User: The target is a caspase family protein from Parabacteroides: MSKGYAVVLGLNHVDPVHYDGWDGELAQPENDARAICEIASKRGFKSKIILGNNVTRLNVIYSVREAAQELESGDIFFFYYSGHGGQLPDMDGDEEDGMDETWCLYDGELIDDELRLLWSEFKEGVRILVLSDSCHSGTITKASVEEPAPENCVKKAMPMEYVRKTYFKNKSFYDNLARELMDKGANEKEVKAGVLLISGCQDEQSSYAFTFDENSAFTTALLQVLEEYPSADYSEFHKKIVDKLDKRLRGKQKPNLYPTEQCDLAFLEQNFLTI

The starting design is this 63-residue minibinder: NFEKQSPKFQEAYQVAKNFLLKNGGTEENWQEFLRLFEESGKPFKPTIFVDFFFDFFDELMKR

The predicted pose of the binder on its target:
């Protein structure tokens, strides 16, 4: 009998000591995580929720590793994040040479290459579903990144002012981390599990939260589609979320769907978020 | 009865109304929308109100 393990993260703010004065205040992410965790639990997942100040680098890394040790071929790992997205400059500190995408955890940024190493710890035949309700400043022009939010919306991204300030305040930590990831070949590490990422927006866009809603815009749409289309597969589900968000955001936010090579048709054709 | 709702509902109300008036709608269109929302029997929740509004707006723009 297949097993499901869920790690569900949500934080309404970050530690301004690490983020050089930025507190990352949002009203919705912890509510997002609670709603998603409840659904995962009702669907039979062994669910772990981490909220607020407890969303630390170590707690997240250890929770994912625990799942990797427990899950076997045919099992599913569900990983959900609601919070800010960030980015780190390369080791030269020149943001125009390229940027690593991050999640802004309470006590520090988690780099997407770190996630790749974590995914590589899962056995072949494990299904990994990643839902990210956050926003990254991709490789798009500064003009598109600095586009103002719609009325009564907040962007779920670290402001560009704080990207460099956070890095330079913690330079030895992030430089050492980058070297460790390079020494481990993180960006080239083979991931044998099938990974399906659904992110809250396109690379050139933002993920938003309306100030009057209890949940972020992506997670609101996700919850509505879960209720209205309980038997949708992943592609169908993604299309329904895109439609819900386009109604409210008028083209400013479109979720992505990124399967890895190891994410086979059998995975994609299952009902969304099922063991 | 719209004025009796929570502050967050009032915020959603004003966002929808502002959107309508900025995008070619009239006060008469707004009153039509409010009537349709009440007739729908839907809960007075910000998300439900805004979703119903955009359904109305999209149909209005087809006229």
């Amino acid at each position: 009998m297949s097993k499901g393990y869920a790690v569900v993260l949500g934080l309404n703010h970050v530690d301004p000591v690490h983020y050089d004065g930025w507190d990352g205040e949002l009203a919705q992410p912890e509510n997002d995580a609670r709603a998603i965790c409840e659904i995962a639990s009702k669907r039979g997942f062994k669910s772990k929720i981490i909220l607020g100040n407890n969303v630390t680098r170590l707690n997240v890394i250890y929770s994912v590793r625990e799942a990797a040790q427990e899950l076997e071929s045919g099992d599913i790992f569900f990983f959900y994040y609601s919070g800010h997205g960030g980015q780190l400059p390369d080791m030269d500190g020149d943001e125009e040479d390229g940027m690593d995408e991050t999640w802004c955890l309470y006590d520090g940024e988690l780099i997407d290459d770190e996630l790749r190493l974590l995914w590589s710890e899962f056995k072949e035949g494990v299904r990994i579903l990643v839902l990210s309700d956050s926003c990254h400043s991709g490789t798009i022009t500064k003009a598109s990144v600095e586009e103002p939010a719609p009325e009564n919306c907040v962007k779920k991204a670290m402001p560009m002012e704080y990207v460099r300030k956070t890095y330079f305040k913690n330079k030895s930590f992030y430089d050492n981390l980058a070297r460790e990831l390079m020494d481990k070949g993180a960006n080239e590490k083979e991931v044998k599990a099938g990974v399906l990422l659904i992110s809250g927006c396109q690379d050139e866009q933002s993920s938003y939260a309306f100030t009057f809603d209890e949940n972020s815009a992506f997670t609101t749409a996700l919850l509505q589609v879960l209720e209205e289309y309980p038997s949708a597969d992943y592609s169908e589900f993604h299309k329904k979320i895109v439609d819900k968000l386009d109604k409210r955001l008028r083209g400013k936010q479109k979720p992505n769907l990124y399967p890895t090579e190891q994410c086979d048709l059998a995975f994609l054709e299952q009902n969304f978020l099922t063991i | 009865n719209f004025e009796k709702q929570s502050p967050k509902f009032q915020e959603a109300y004003q966002v929808a109304k502002n959107f309508l008036l900025k995008n070619g709608g009239t006060e008469e269109n707004w009153q039509e929308f409010l009537r349709l929302f009440e007739e729908s029997g839907k809960p007075f929740k910000p998300t439900i109100f805004v979703d119903f509004f955009f359904d109305f707006f999209d149909e209005l723009m087809k006229r």

How does it sit?

Advisor: Binder helices 1 and 3 surround the target's loop residue F212 with K8, E11, A12, V15, P46 and V50. Further along helix 3, D51, D55 and D58 form salt bridges with the target's R248, K247 and R250, respectively. Every structure and outcome here is computed, not measured.

User: What does T47I/F54L/D58S do?

Advisor: The binder's T47 hydrogen-bonds to the target's D213, F54 lies against K247, R248 and R250, and D58 pairs with R250. The variant ranks far lower, with no reliable placement. Losing the polar links may matter, but the mutations cannot be separated.

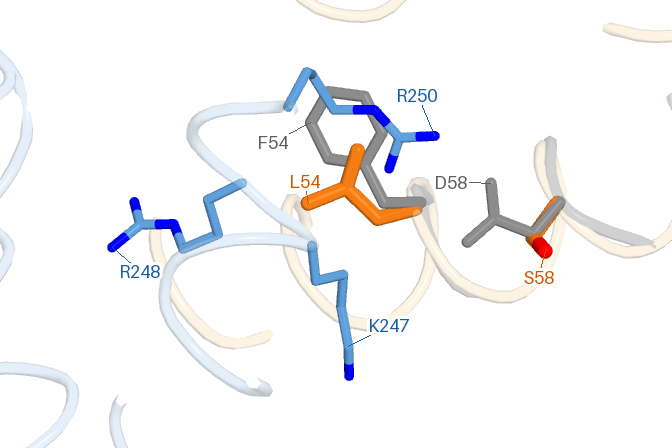
F54L and D58S overlaid on the earlier pose near K247, R248 and R250, with old side chains gray, new ones orange and target residues blue. Only one of the repeated predictions is pictured each time, with dashes for its possible hydrogen bonds; the text follows the consensus of the predictions, so the two can differ.

User: And K8R/A12V/P46A?

Advisor: All three original residues touch the target's F212, and K8 also hydrogen-bonds to the T211 backbone. This is a large predicted loss, leaving the pose uncertain. Reshaping several walls around F212 may spoil its fit.

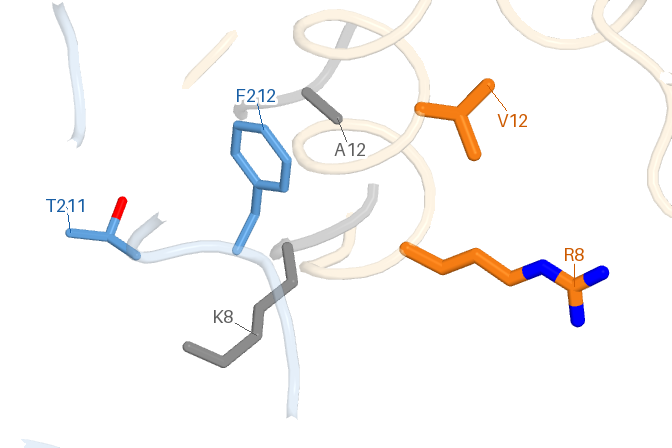
K8R and A12V overlaid on the earlier pose beside T211 and F212.

User: What about E11K/N18S/F54Y?

Advisor: E11 touches the target's F212 and hydrogen-bonds to N152 and T211, N18 bonds to E151, and F54 meets the basic patch of K247, R248 and R250. The variant is predicted to impair binding greatly. No dependable pose emerges; disrupted hydrogen bonds from helix 1 are one possible cause.

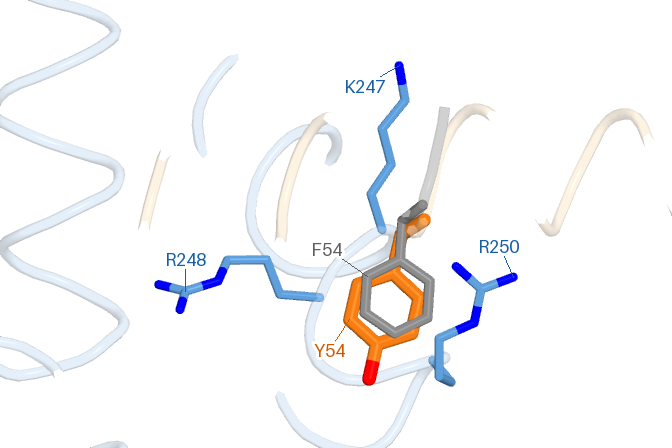
F54Y with the target's K247, R248 and R250.

User: How does V15Y/N29D/F54L fare?

Advisor: V15 rests against the target's E151, N152 and F212, N29 makes no lasting contact, and F54 lies on the basic patch. This ranks far higher and becomes the incumbent, the design that subsequent mutations build on and are compared with. Y15 keeps valine's partners and adds F210, while L54 retains K247 and R248 but leaves R250. The tyrosine ring plausibly covers more aromatic target surface, though its contribution is not isolated.

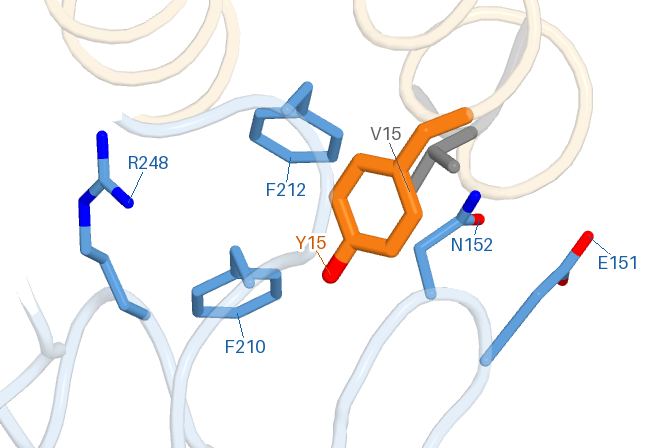
V15Y with the target's E151, N152, F210, F212 and R248.

User: What happens with G25Y/T47V?

Advisor: G25 sits in a loop off the interface; T47 hydrogen-bonds to the target's D213 and, through backbone, to R248. The result is a predicted gain, and both mutations are kept. Y25 stays clear, V47 only grazes D213, T220, Q224 and R248, and the binder's D51 gains a backbone hydrogen bond with K247. Replacing threonine's hydroxyl with a methyl may let helix 3 settle differently.

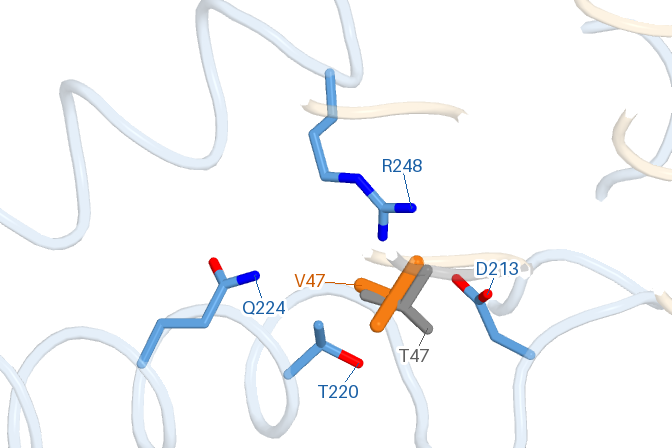
T47V with the target's D213, T220, Q224 and R248.

User: And E3K/T26S?

Advisor: Both are loop positions without stable target contacts. The variant ranks about level, so the incumbent stays. Neither new side chain engages the target, which probably explains why even a charge reversal is tolerated.

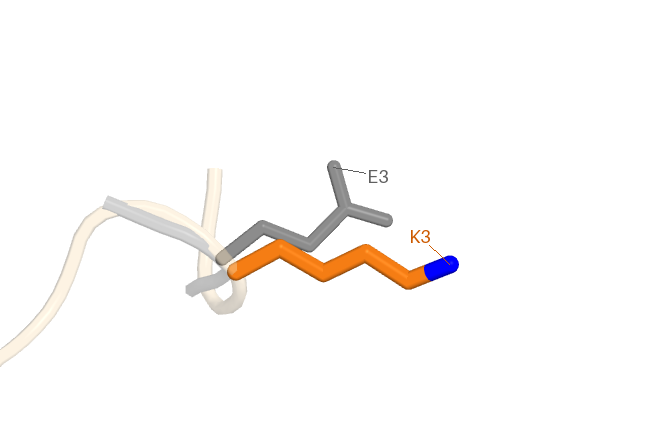
E3K, with no target residue near enough to draw.

User: What about A12F/K22R?

Advisor: A12 touches the target's F212, and K22 forms a salt bridge with E151 in the incumbent. The variant ranks far lower and cannot be placed with confidence. Arginine preserves the charge, so I suspect phenylalanine crowding F212.

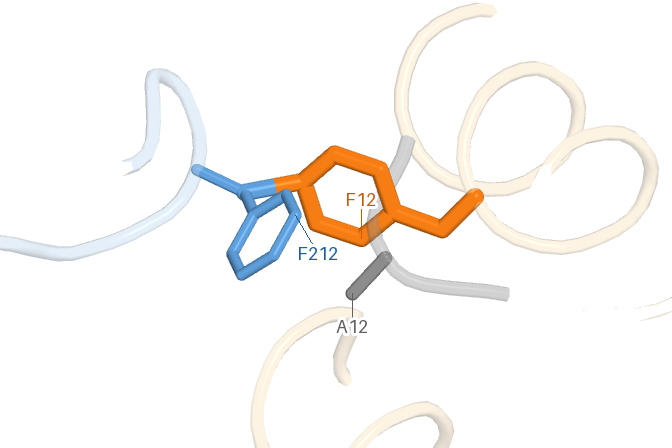
A12F beside the target's F212.

User: How about Y15P/L54I?

Advisor: Y15 spans the target's E151, N152, F210 and F212, while L54 leans on K247 and R248. The pair is predicted to impair binding severely, and the pose is unresolved. Proline removes the ring and a backbone hydrogen-bond donor, probably distorting helix 1.

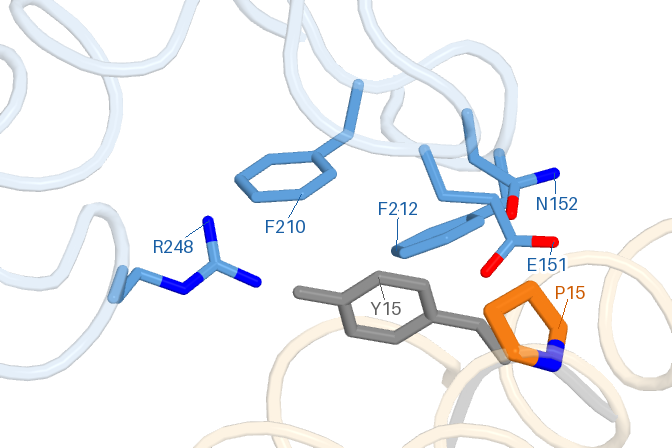
Y15P overlaid on the earlier pose near E151, N152, F210, F212 and R248.

User: And Y15A/V47T?

Advisor: Y15 covers the target's F210 and F212, and V47 lightly brushes the area around T220. A large predicted loss follows, without a trustworthy pose. Alanine cannot fill the ring's space, and threonine restores a hydroxyl; either could contribute.

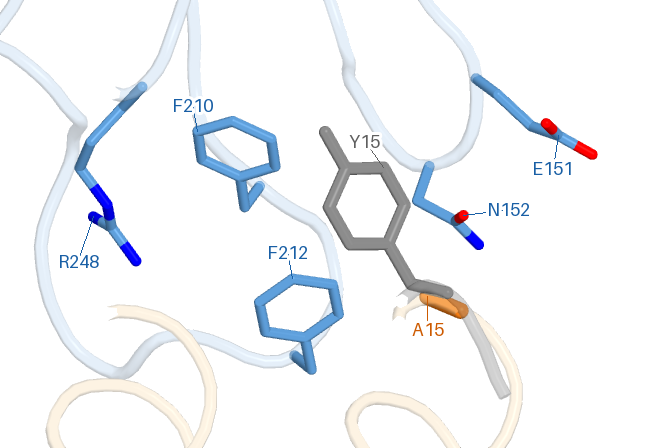
Y15A with the target's E151, N152, F210, F212 and R248.

User: What does F44Y/K45T/M61K do?

Advisor: None of the original residues holds a contact with the target: F44 and K45 are in a loop, M61 in helix 3. The variant ranks higher and becomes the incumbent. Y44 and T45 remain off the interface, and K61 lies near the target's R250, a like charge. These contacts do not explain the gain.

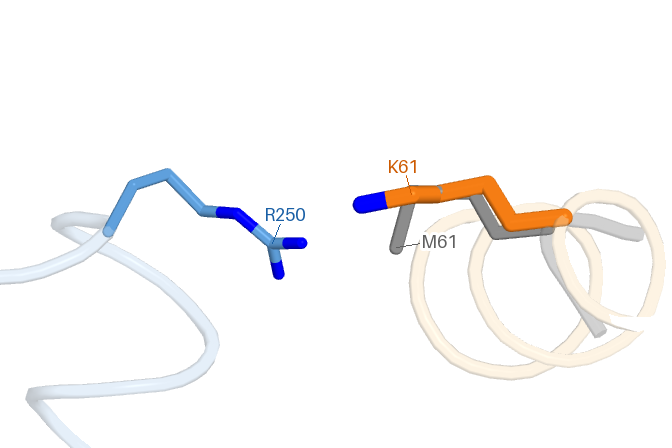
M61K near the target's R250.

User: What about K22E/L54R?

Advisor: K22 pairs with the target's E151, and L54 lies along K247 and R248. This ranks far lower. E22 now faces another acid. R54 touches K247 and hydrogen-bonds to the K247 and R248 backbones, but brings positive charge near R250, and the binder's D51 loses its backbone bond with K247. Repulsion at both sites probably outweighs the new bonds.

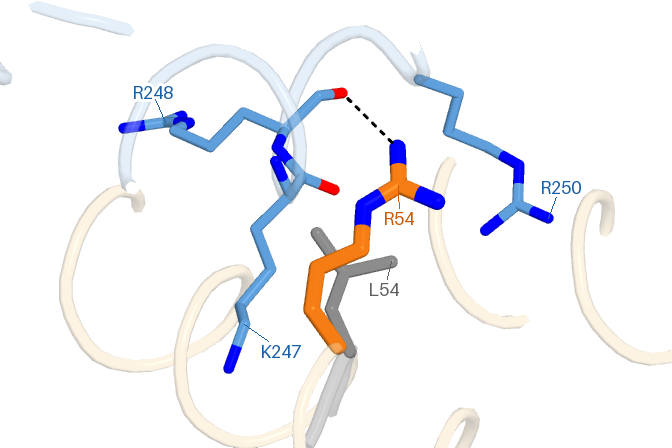
L54R with the target's K247, R248 and R250.

User: And V47Y/L54I/D55W?

Advisor: V47 now rests on the target's T220, L54 meets K247 and R248, and D55 forms a salt bridge with K247. The predicted loss is large. Y47 touches T220, Q224 and R248 and hydrogen-bonds to Q224, I54 keeps leucine's partners, and the binder's V50 reaches R248. However, W55 loses contact, and D51 gives up its hydrogen bonds with Q224 and K247. The added packing seems a poor trade for those polar links.

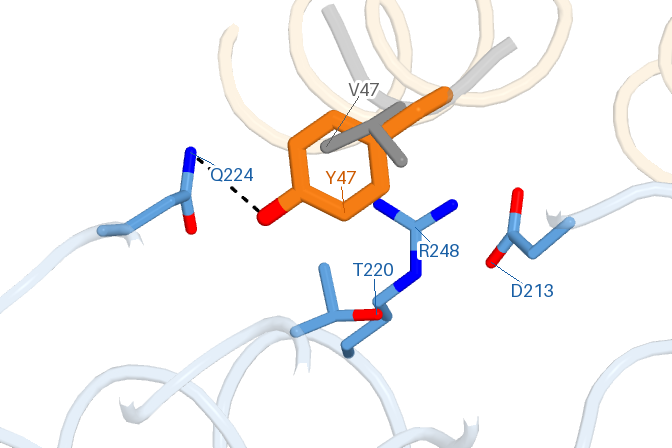
V47Y with the target's D213, T220, Q224 and R248.

User: How does A12H/V47I/L54F fare?

Advisor: A12 touches the target's F212, V47 touches T220, and L54 touches K247 and R248. The variant is predicted to impair binding sharply, with no credible placement. Every replacement is larger, so crowding is plausible. The starting design accommodates F54, making the other two mutations likelier causes.

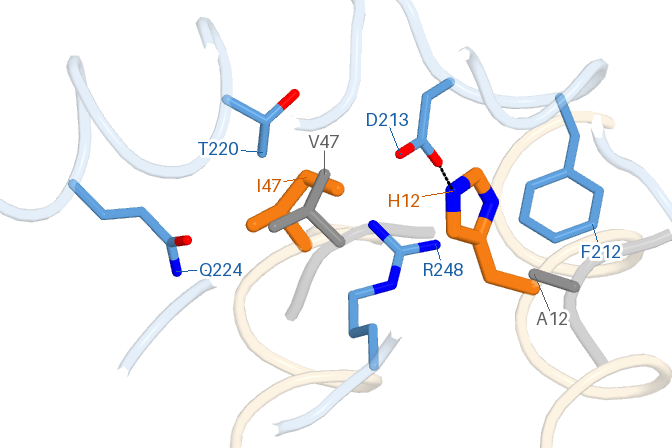
V47I and A12H with the target's F212, D213, T220, Q224 and R248.

User: What about E11W/V47T/D51Y?

Advisor: E11 lies against the target's F212 and V47 against T220, while D51 links Q224, K247 and R248. This ranks far lower, and its pose is uncertain. Tyrosine cannot reproduce aspartate's salt bridge with R248, a likely cost, though the other mutations may share responsibility.

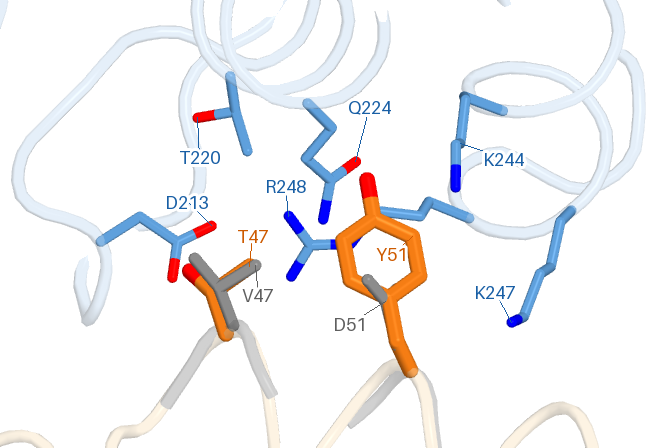
D51Y and V47T overlaid on the earlier pose near D213, T220, Q224, K244, K247 and R248.

User: And Y15F/V50L?

Advisor: Both original residues touch the target's F212, and Y15 also meets E151, N152 and F210. It is a predicted loss, though a more moderate one. F15 and L50 keep the same partners, so the contacts leave the cause open. The missing hydroxyl or leucine's extra bulk could matter.

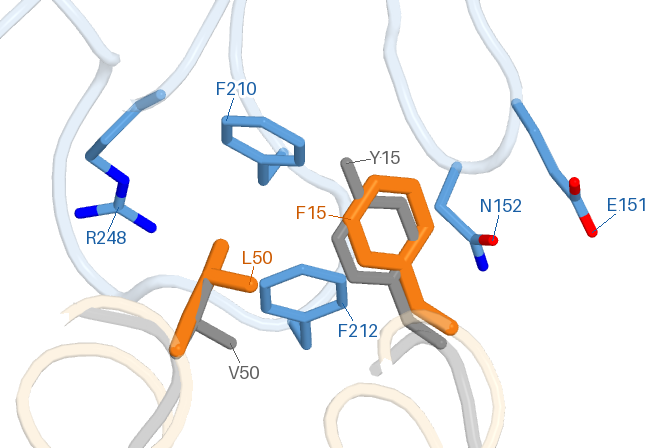
Y15F and V50L with the target's E151, N152, F210, F212 and R248.

User: What happens with Y15A/E27P/V47T?

Advisor: Y15 lies across the target's F210 and F212, E27 is off the interface in helix 2, and V47 meets T220. The variant ranks far lower. A15 only skims N152 and F212, P27 stays clear, and T47 regains its hydrogen bonds with D213 and R248. Those bonds apparently cannot replace the ring's coverage. Y15A/V47T also loses heavily without the proline.

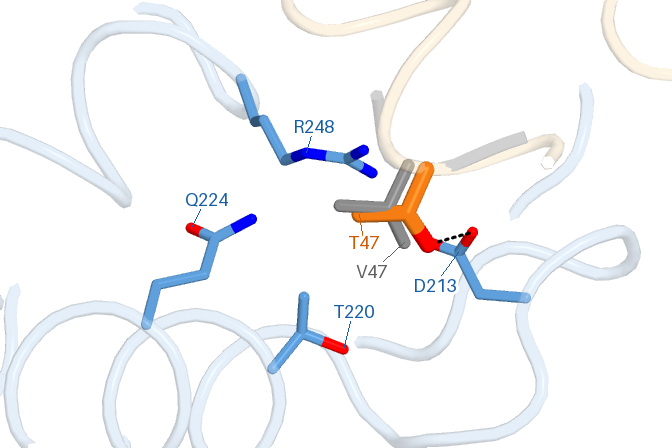
V47T with the target's D213, T220, Q224 and R248.

User: How about L54N/D55R/D58Q?

Advisor: L54 rests against the target's K247 and R248, while D55 and D58 pair with K247 and R250. This is predicted to impair binding greatly, and no convincing pose remains. Removing two acids and adding arginine probably destroys the charge match with the basic patch.

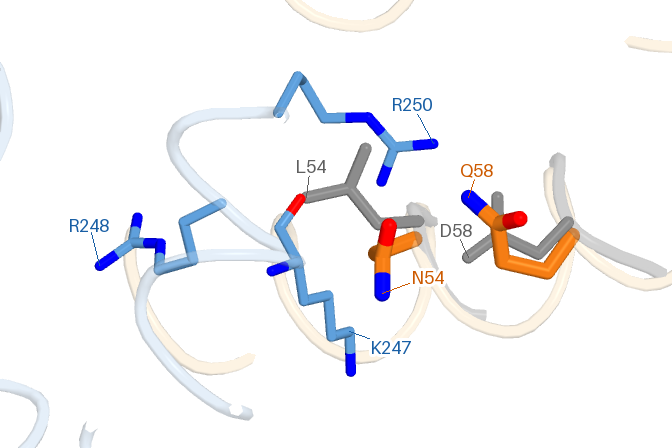
L54N and D58Q overlaid on the earlier pose near K247, R248 and R250.

User: And K8P/A12L?

Advisor: Both original residues flank the target's F212, and K8 also forms a salt bridge with E214. The outcome is a large predicted loss. The binder adopts a different pose, with P8 against the target's N170 and F173 and L12 just brushing F173. Proline in the helix and added bulk at position 12 may both disfavor the original fit.

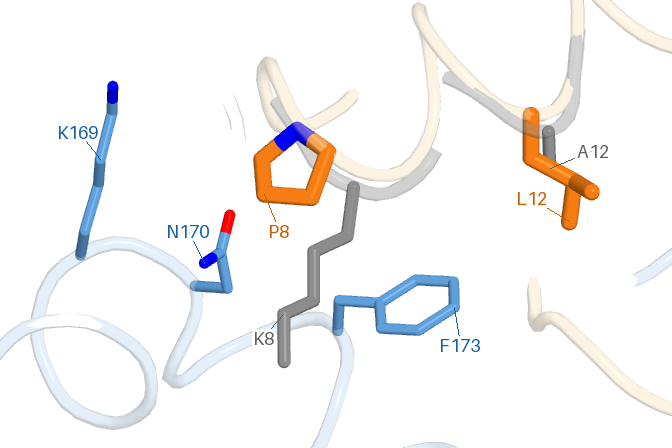
K8P and A12L near K169, N170 and F173, with the old binder overlaid on the new pose.

User: Which design comes out best overall?

Advisor: The incumbent carrying V15Y/G25Y/N29D/F44Y/K45T/T47V/F54L/M61K ranks far higher than the start and has a confidently predicted interface.

Its sequence is: NFEKQSPKFQEAYQYAKNFLLKNGYTEEDWQEFLRLFEESGKPYTPVIFVDFFLDFFDELKKR

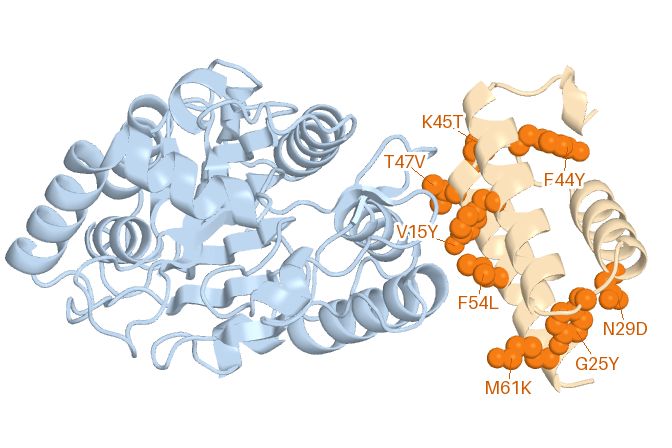
The final complex, with the target pale blue, the binder pale orange and side chains that differ from the start as orange spheres.

User: What does this target want from a binder?

Advisor: The predictions favor a close fit around the target's F212, built from the binder's K8, E11, A12, Y15, P46 and V50. Position 12 appears to need a small side chain, and position 15 an aromatic one that reaches F210, with tyrosine the best supported. Beside these, K8 and K22 supply positive partners for the target's E214 and E151.

On helix 3, they favor acids at 51, 55 and 58 facing the target's R248, K247 and R250, with D51 also bonding to Q224. Modest nonpolar side chains suit the spaces alongside: valine at 47 against T220, and leucine at 54 against K247 and R248.

Because mutations come in groups, these individual preferences are inferences. The predictions argue against bulk at 12, loss of the ring at 15, proline in helix 1, and removing or reversing the charges that form salt bridges.